# Fitting a minibinder to a Roseovarius DUF4166 protein

How does a binder grip a surface made largely of greasy side chains and exposed backbone? This site on a DUF4166 domain-containing protein from Roseovarius spreads across helix, strands and loops. Burying its nonpolar groups releases water, but any backbone buried with them needs new hydrogen-bond partners.

Target sequence: MTVYGRLLGERGMAALAPECRALHAGDGVFHGRITVEVTRNPVLRAGLRMAGFLLAVRDVELRLEKRGRGDRDVWTRRMDGQVMETVQWATPEGRLAEQLGAMVAMSRLVPADGGLDLVDWRFRCLGLPVPGWIAPKVAARERPETGRYLFEISIGLPWARAPILRYHGWLDVTETADKRG

The starting minibinder has 70 residues and meets the site with two helices: DDDDEDELILNVLYAVAFAIANRIYRRLRRTGDDSEEARRRARRVVALLFSLAATVKAIIERRRRARRRS

Predicted starting complex, target first:
Amino acid sequence: MTVYGRLLGERGMAALAPECRALHAGDGVFHGRITVEVTRNPVLRAGLRMAGFLLAVRDVELRLEKRGRGDRDVWTRRMDGQVMETVQWATPEGRLAEQLGAMVAMSRLVPADGGLDLVDWRFRCLGLPVPGWIAPKVAARERPETGRYLFEISIGLPWARAPILRYHGWLDVTETADKRG
Amino acid sequence: DDDDEDELILNVLYAVAFAIANRIYRRLRRTGDDSEEARRRARRVVALLFSLAATVKAIIERRRRARRRS
């Protein structure tokens, strides 16, 4: 059972449309397309680059590999010659946690429209809780679209109107279903 | 304009703080240093960064209040 599956439970998983449920059902490899947009602010861009965040790409192939490792899941994204590996787990408080460099980002999973909204974001930096007035503002969701798992994530700063990082795209879930027979 | 200057200051502070925190994180991962001393040092640096940010925010708020009175 994936970290998402443990957090959502049987009821939450049943609320997902087939496309979103298929992505979170277990280990797998999925293919699709992704666009990553990064702020044009050179100082903020340099900060993101030093933290190991994705470089800007427009509508490139995406390969996502998901593997369970104990009570954690490892997501490996390959795109445009870049590789990004992240580790996820469930907190005791029922949040989805993900290690993003020095930061741990935590959210609650809320079923919506056959997909998920990730809300109530909290952050820790090297173990310390990040005060809300400086913590990143995140809007993240996933939605189904006939054979595709759609995703959209927007990350900004509390004092700025424009996001510093946006990524969106889709993963084809029909190929995985066919192989499973 | 003054709001643009405030945003620039905060952006620079954030970028520098983020870079420092990630440099510490990468060093700890590379060396495998899981000691209590290493974690304590990292927490101290992050706490100082949060304190600096709070000071900058207070200065910005004072400047904004003064502008509204004039």
């Amino acid at each position: 059972m994936t970290v998402y599956g443990r957090l959502l439970g049987e009821r939450g998983m049943a609320a997902l449309a087939p496309e979103c449920r298929a992505l979170h059902a277990g280990d797998g490899v999925f293919h699709g397309r992704i666009t990553v947009e990064v702020t044009r602010n050179p100082v903020l861009r340099a900060g993101l680059r030093m933290a190991g965040f994705l470089l800007a790409v427009r509508d490139v192939e995406l390969r996502l590999e998901k593997r369970g490792r104990g009570d954690r899941d490892v997501w490996t994204r390959r795109m445009d010659g870049q590789v990004m590996e992240t580790v996820q787990w469930a907190t005791p408080e029922g949040r989805l946690a993900e290690q993003l460099g020095a930061m741990v980002a935590m959210s609650r999973l809320v079923p919506a429209d056959g997909g998920l909204d990730l809300v109530d974001w909290r952050f820790r930096c090297l173990g310390l809780p990040v005060p809300g007035w400086i913590a990143p503002k995140v809007a993240a969701r996933e939605r189904p679209e006939t054979g595709r798992y759609l995703f959209e994530i927007s990350i900004g700063l509390p004092w700025a109107r424009a996001p510093i990082l946006r990524y969106h795209g889709w993963l084809d879930v029909t190929e995985t279903a066919d192989k499973r027979g | 304009d003054d709001d643009d200057e405030d945003e620039l200051i905060l952006n620079v502070l954030y970028a520098v703080a983020f870079a420092i925190a990630n440099r510490i994180y990468r060093r700890l991962r590379r060396t495998g240093d899981d000691s209590e001393e290493a974690r304590r040092r990292a927490r101290r640096v992050v706490a100082l960064l949060f304190s600096l940010a709070a000071t900058v925010k207070a200065i910005i708020e004072r400047r904004r209040r003064a502008r509204r009175r004039s």

All structures and outcomes here are computed, so each verdict reflects a predicted interface rather than a measured affinity. Every round changes the binder in the best design so far and is compared with that design.

## Round 1: Asn22Lys, Arg43His

If lysine in place of Asn22 and histidine in place of Arg43 went into the binder, would the complex be more or less stable?

Prediction: Much less stable. On the binder's first helix, Asn22 hydrogen-bonds to the backbone of target Ala102, whereas lysine bonds to that of target Met50, displacing binder Arg26. On the second helix, His43 trades contact with target Leu128 for a bond to the Leu126 backbone. Losing the Ala102 link may be costly, and neither change is kept.

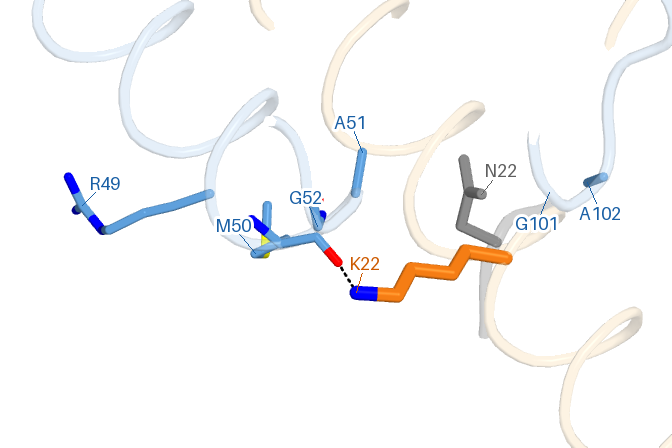
Lysine (orange) in place of Asn22 (gray), with target residues including Met50, Ala51 and Ala102 in blue. These views use one predicted model apiece and draw its polar contacts as dashes; the text goes by what most predictions agree on, which may be fewer bonds.

## Round 2: Ala15Lys, Arg23Glu, Phe50Met

Would lysine in place of Ala15, glutamate in place of Arg23 and methionine in place of Phe50 compromise the binder's hold?

Prediction: Yes, likely severely. Binder Phe50 lies along the target's Leu128 to Ile134 loop, and methionine loses Pro129 and Ile134 there. Lys15 brings a long, charged side chain against target Gly47, while position 23 makes no lasting contact either way. Poorer loop coverage or crowding could be responsible. All are discarded.

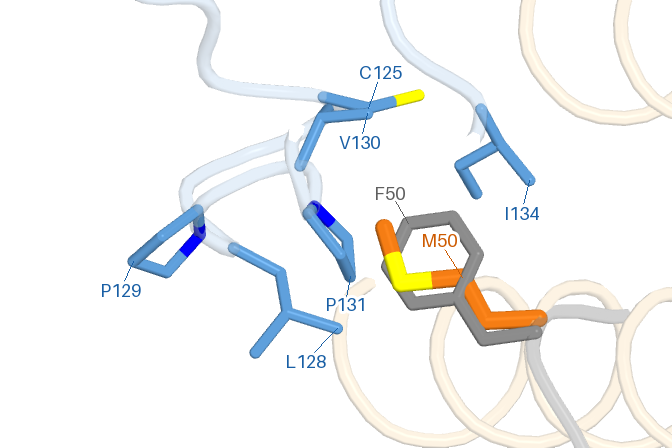
Methionine in place of Phe50, beside target Leu128, Pro129, Val130, Pro131 and Ile134.

## Round 3: Ala15Gly, Phe50Tyr

Do glycine in place of Ala15 and tyrosine in place of Phe50 leave affinity intact?

Prediction: No, affinity actually increases. Tyrosine keeps the ring's loop contacts and adds hydrogen bonds to the backbone of target Leu128 and Pro129. Gly15 only grazes the target helix and may allow a closer approach; binder Phe18 now reaches target Met103. Either change could contribute, and both are carried forward.

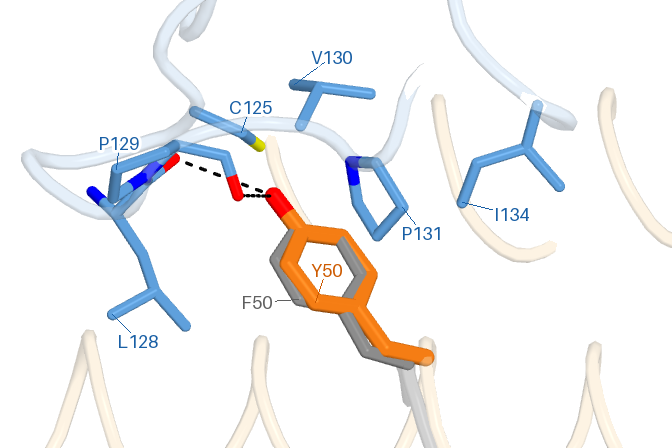
Tyrosine in place of Phe50, beside target Leu128, Pro129, Val130, Pro131 and Ile134.

## Round 4: Leu10Ile, Gly15Asp, Arg43Ala

Do isoleucine in place of Leu10, aspartate in place of Gly15 and alanine in place of Arg43 improve, impair or maintain binding?

Prediction: They likely impair it. Position 10 still meets target Trp159, and position 43 stays marginal. Asp15 presses against target Val43, Leu44 and Gly47, bonding to the Leu44 backbone, but binder Asn11 loses its bond to Trp159. A carboxylate probably suits this nonpolar patch poorly. None is kept.

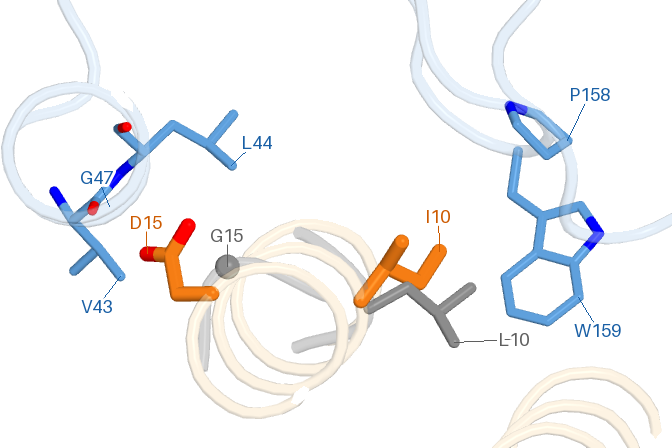
Aspartate in place of Gly15 and isoleucine in place of Leu10, with target Val43, Leu44, Gly47 and Trp159.

## Round 5: Val16Ile, Arg43Tyr

Could isoleucine in place of Val16 and tyrosine in place of Arg43 weaken the interaction?

Prediction: Yes, they likely weaken it. Either residue at 16 only brushes target Val43. Tyrosine rests against target Gly127 and Leu128, on a loop that arginine merely skims. The contacts do not explain the decline, and both changes are dropped.

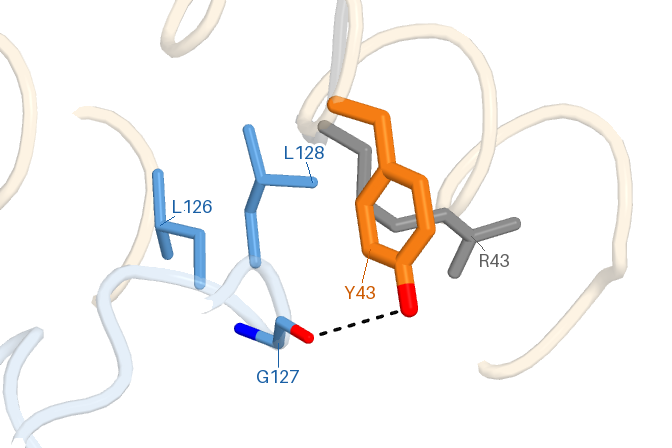
Tyrosine in place of Arg43, near target Leu126, Gly127 and Leu128.

## Round 6: Phe18Ile, Arg26Lys

With isoleucine in place of Phe18 and lysine in place of Arg26, would the complex be more or less stable?

Prediction: About equally stable. Isoleucine keeps target Gly47 but gives up Leu48, Ala51 and Met103. Lysine preserves arginine's bond to the target's Met50 backbone. Binder Tyr14 may compensate by reaching target Leu44 and bonding to the Ile134 backbone. Neither change is adopted.

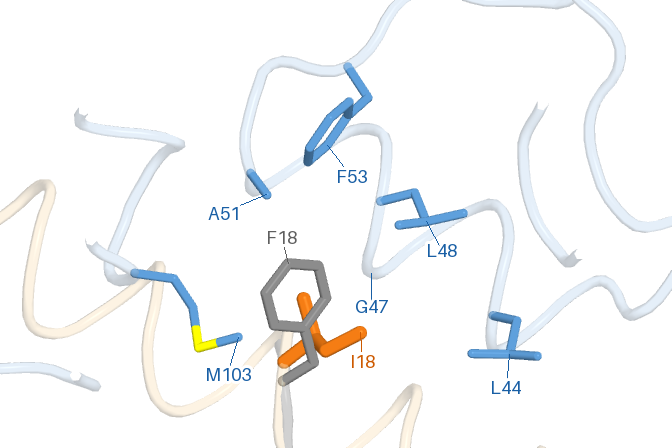
Isoleucine in place of Phe18, among target Gly47, Leu48, Ala51 and Met103.

## Round 7: Ala19Met, Ala47Gly

Would methionine in place of Ala19 and glycine in place of Ala47 compromise the binder's hold?

Prediction: Unlikely; the hold probably stays the same. Methionine spreads over target Ala46, Gly47 and Met50, where alanine hardly reaches, and binder position 47 stays at the fringe of target Leu128. The added contact brings no evident net gain, so the pair is left behind.

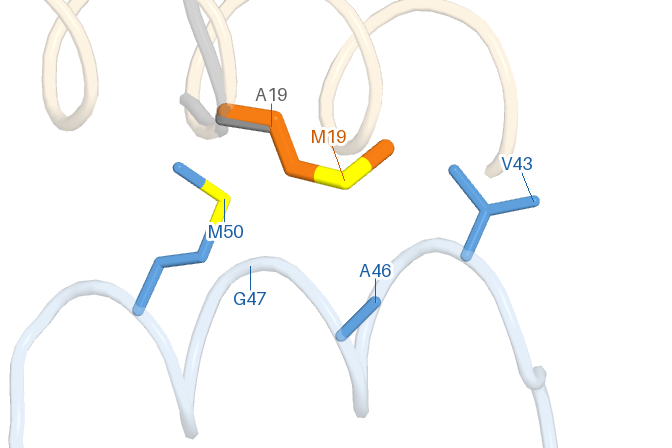
Methionine in place of Ala19, beside target Ala46, Gly47 and Met50.

## Round 8: Glu7Arg, Tyr14Trp, Tyr25Gln

Do arginine in place of Glu7, tryptophan in place of Tyr14 and glutamine in place of Tyr25 leave affinity intact?

Prediction: Yes, affinity is intact. Tryptophan retains target Leu157 and Trp159, adds Leu44, Met103 and Pro136, and bonds to the Ile134 backbone. However, Arg7 turns a salt bridge with target Arg161 into a meeting of like charges, and Gln25 loses target Gln99 and Gly101. Gains and losses may cancel. None is carried forward.

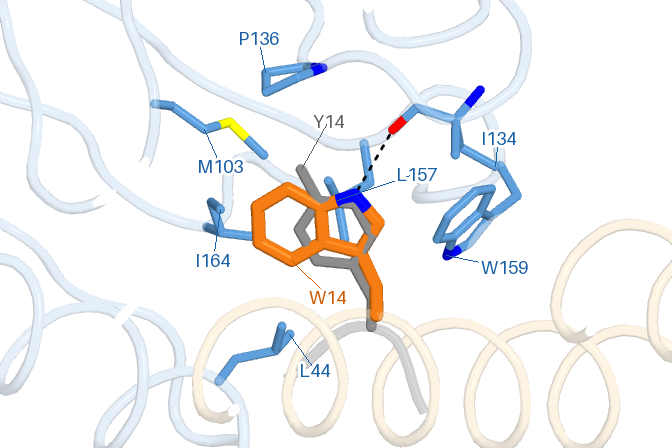
Tryptophan in place of Tyr14, among target Leu44, Met103, Ile134, Pro136, Leu157 and Trp159.

## Round 9: Leu8Ile, Arg23Glu

Do isoleucine in place of Leu8 and glutamate in place of Arg23 improve, impair or maintain binding?

Prediction: They likely maintain it. Position 8 loses a glancing contact with target Asn41, and position 23 skims target Met50 with either charge. Both seem too peripheral to matter, and the best design so far stands.

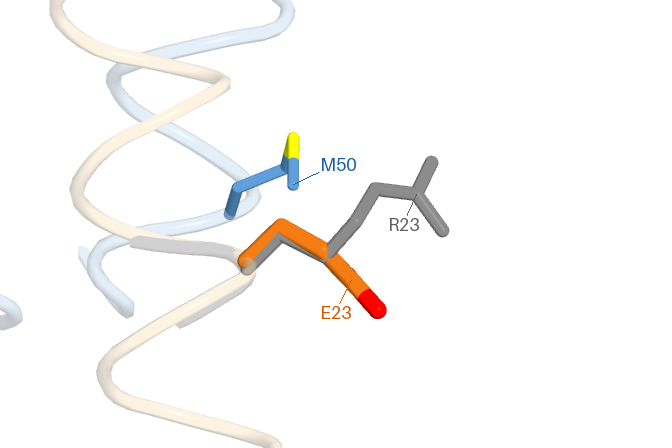
Glutamate in place of Arg23, near target Met50.

## Round 10: Asn22Arg, Arg23Trp, Tyr50Val

Could arginine in place of Asn22, tryptophan in place of Arg23 and valine in place of Tyr50 weaken the interaction?

Prediction: Yes, they likely weaken it greatly. The binder cannot be placed reliably, so its new contacts are unknown. Valine lacks the ring and hydroxyl that engage target Leu128 and Pro129, and arginine may be too long to reproduce asparagine's bond to target Ala102. All are discarded.

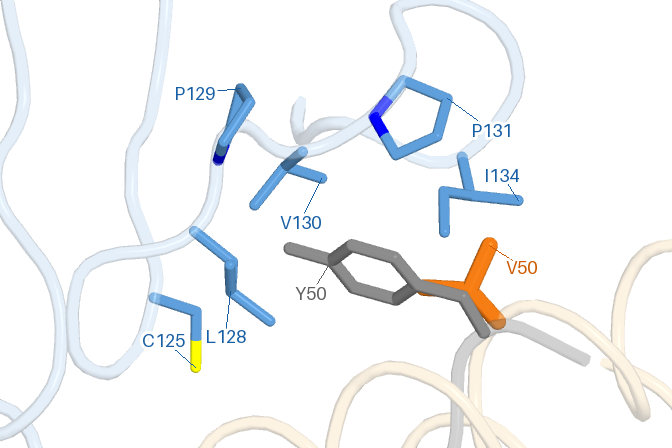
Valine in place of Tyr50, with target Leu128, Pro129, Pro131 and Ile134.

## Round 11: Leu10Phe, Asn11Tyr, Asn22Leu

With phenylalanine in place of Leu10, tyrosine in place of Asn11 and leucine in place of Asn22, would the complex be more or less stable?

Prediction: Much less stable. Phe10 still meets target Trp159, but Tyr11 forfeits the hydrogen bond to it while reaching target Leu157 and Ala160. Leu22 touches target Ala51 and Gly101, and its side chain cannot bond to Ala102. Greasy bulk appears a poor substitute for these amides. None is kept.

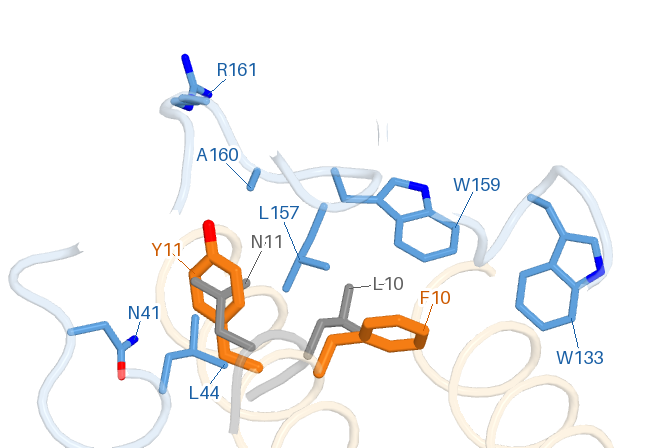
Tyrosine in place of Asn11 and phenylalanine in place of Leu10, with target Leu44, Leu157, Trp159 and Ala160.

## Round 12: Tyr14Trp, Phe18Leu, Arg43Gln

Would tryptophan in place of Tyr14, leucine in place of Phe18 and glutamine in place of Arg43 compromise the binder's hold?

Prediction: Unlikely; the hold would probably tighten. Trp14 extends beyond target Leu157 and Trp159 to Leu44, Pro136 and Ile164, and bonds to the Ile134 backbone. Leu18 preserves phenylalanine's contacts. Gln43 settles against target Leu128 and bonds to the Leu126 backbone.

The larger ring plausibly fills its nonpolar pocket better, this time with binder Glu7 and Tyr25 retained, though its share is not isolated. All three changes are carried forward.

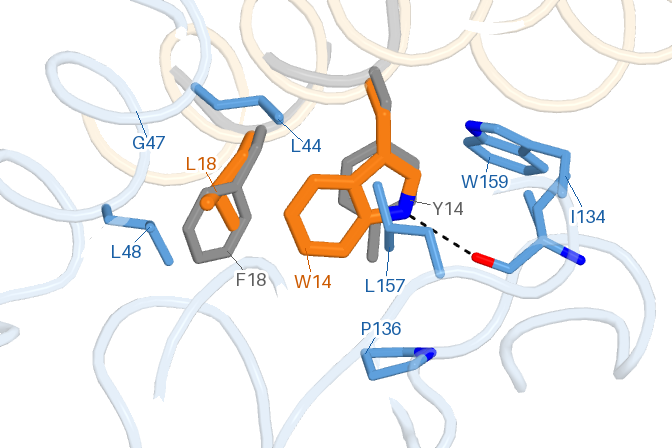
Tryptophan in place of Tyr14 and leucine in place of Phe18, with target Leu44, Leu48, Ile134, Pro136 and Trp159.

## Round 13: Asp4Tyr, Arg26Ile, Val46Arg

Do tyrosine in place of Asp4, isoleucine in place of Arg26 and arginine in place of Val46 leave affinity intact?

Prediction: No, affinity drops sharply. Tyr4 loses a salt bridge to target Arg161, and Ile26 loses the bond to the target's Met50 backbone. Valine nestles among target Cys125, Leu126 and Leu128, whereas arginine keeps only Leu128, perhaps because its charge resists burial. All are rejected.

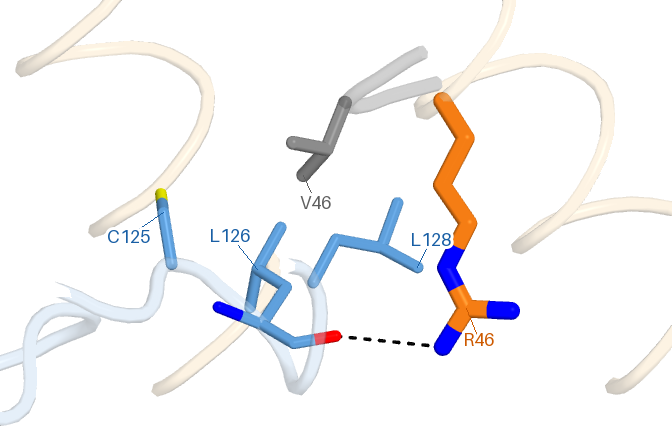
Arginine in place of Val46, beside target Cys125, Leu126 and Leu128.

## Round 14: Ala42Pro, Tyr50Arg

Do proline in place of Ala42 and arginine in place of Tyr50 improve, impair or maintain binding?

Prediction: They likely impair it severely. Arginine retains none of tyrosine's packing or hydrogen bonding along the target loop. Proline loses a faint contact with target Leu126 and may distort the binder's second helix, where neighbouring Gln43 loses its bond to that residue. Neither is kept.

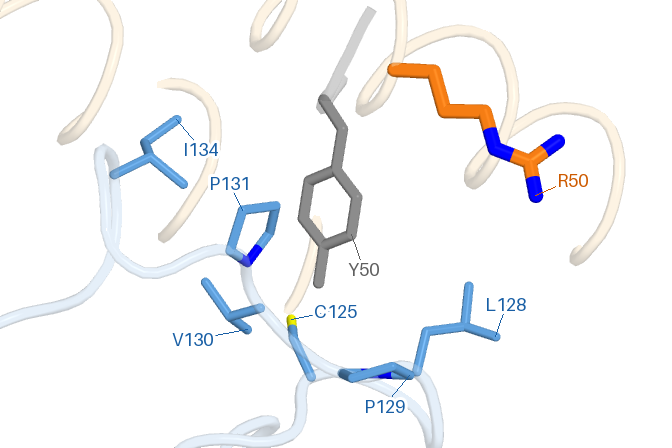
Arginine in place of Tyr50, with target Leu128, Pro129, Pro131 and Ile134.

## Round 15: Val12Asn, Ala19Gly, Ala47Leu

Could asparagine in place of Val12, glycine in place of Ala19 and leucine in place of Ala47 weaken the interaction?

Prediction: Unlikely; it should stay similar. Asn12 keeps target Val43 and adds a hydrogen bond to Asn41, while position 19 stays marginal. Leu47 leans on target Leu128, but binder Tyr50 lets go of that residue, suggesting an even trade. The changes are set aside.

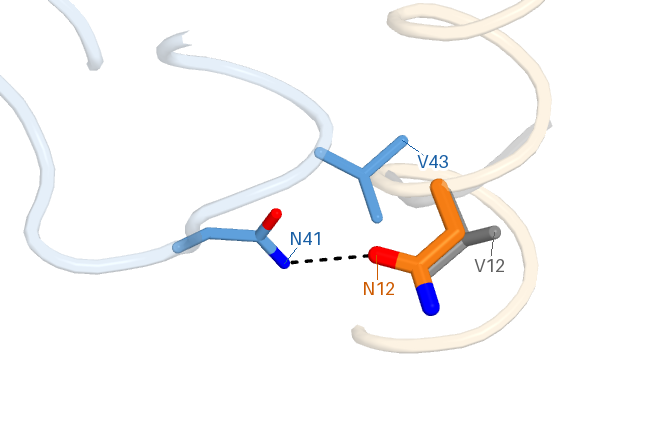
Asparagine in place of Val12, beside target Asn41 and Val43.

## Round 16: Val16Thr, Ala19Gly, Leu28Met

With threonine in place of Val16, glycine in place of Ala19 and methionine in place of Leu28, would the complex be more or less stable?

Prediction: About equally stable. Before and after, position 16 grazes target Val43, position 19 grazes target Gly47 and Met50, and position 28 has no lasting partner. Little seems at stake here, and the best design so far stands.

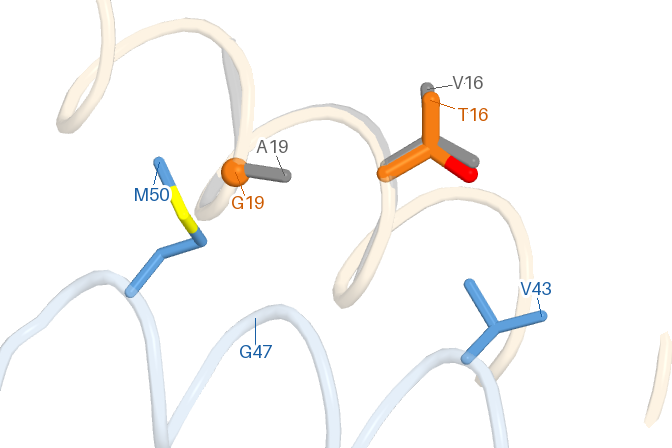
Glycine in place of Ala19 and threonine in place of Val16, near target Val43, Gly47 and Met50.

## Round 17: Val12Asn, Ala53Leu

Would asparagine in place of Val12 and leucine in place of Ala53 compromise the binder's hold?

Prediction: Unlikely; the hold probably stays the same. Asn12 again bonds to target Asn41, perhaps merely replacing a bond to water. Leucine keeps alanine's contact with target Trp133 and adds Ile134, without evident net benefit. Neither is adopted.

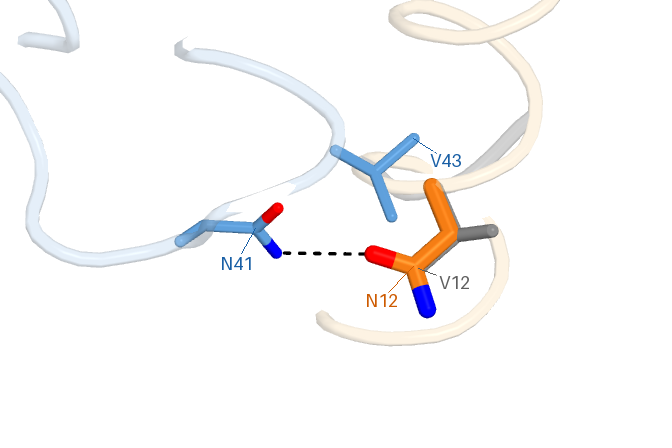
Asparagine in place of Val12, with target Asn41 and Val43.

## What this target wants

The best design overall comes from round 12. It differs from the start by Trp14, Gly15, Leu18, Gln43 and Tyr50, and is predicted to bind better, with a confidently modelled interface.

Final sequence: DDDDEDELILNVLWGVALAIANRIYRRLRRTGDDSEEARRRAQRVVALLYSLAATVKAIIERRRRARRRS

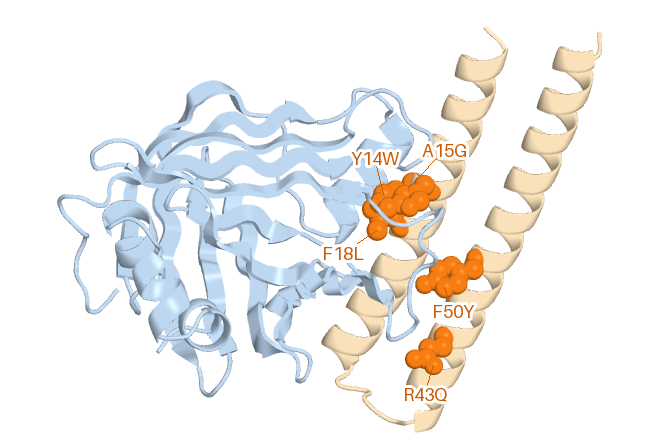
The whole final complex, with the target pale blue, the binder pale orange and side chains that differ from the start as orange spheres.

The predictions favor aromatic side chains that cover nonpolar surface while hydrogen-bonding to target backbone: tryptophan at binder position 14 and tyrosine at 50. Because every round combines changes, these and the other preferences are inferences.

On the binder's first helix, they favor glycine at 15, a hydrophobe such as leucine at 18, and asparagines at 11 and 22 to bond with target Trp159 and Ala102. Acidic residues at 4 and 7 complement target Arg161, and arginine or lysine at 26 reaches the target's Met50 backbone. On the second helix, compact valine at 46 and glutamine at 43 suit the target's Leu126 to Leu128 stretch.

The predictions argue against charged residues at binder positions 15 and 46, replacing Asn22, losing the ring at 50, and possibly proline within a helix. Extra contact at 12, 19, 47 or 53 brings no clear predicted gain.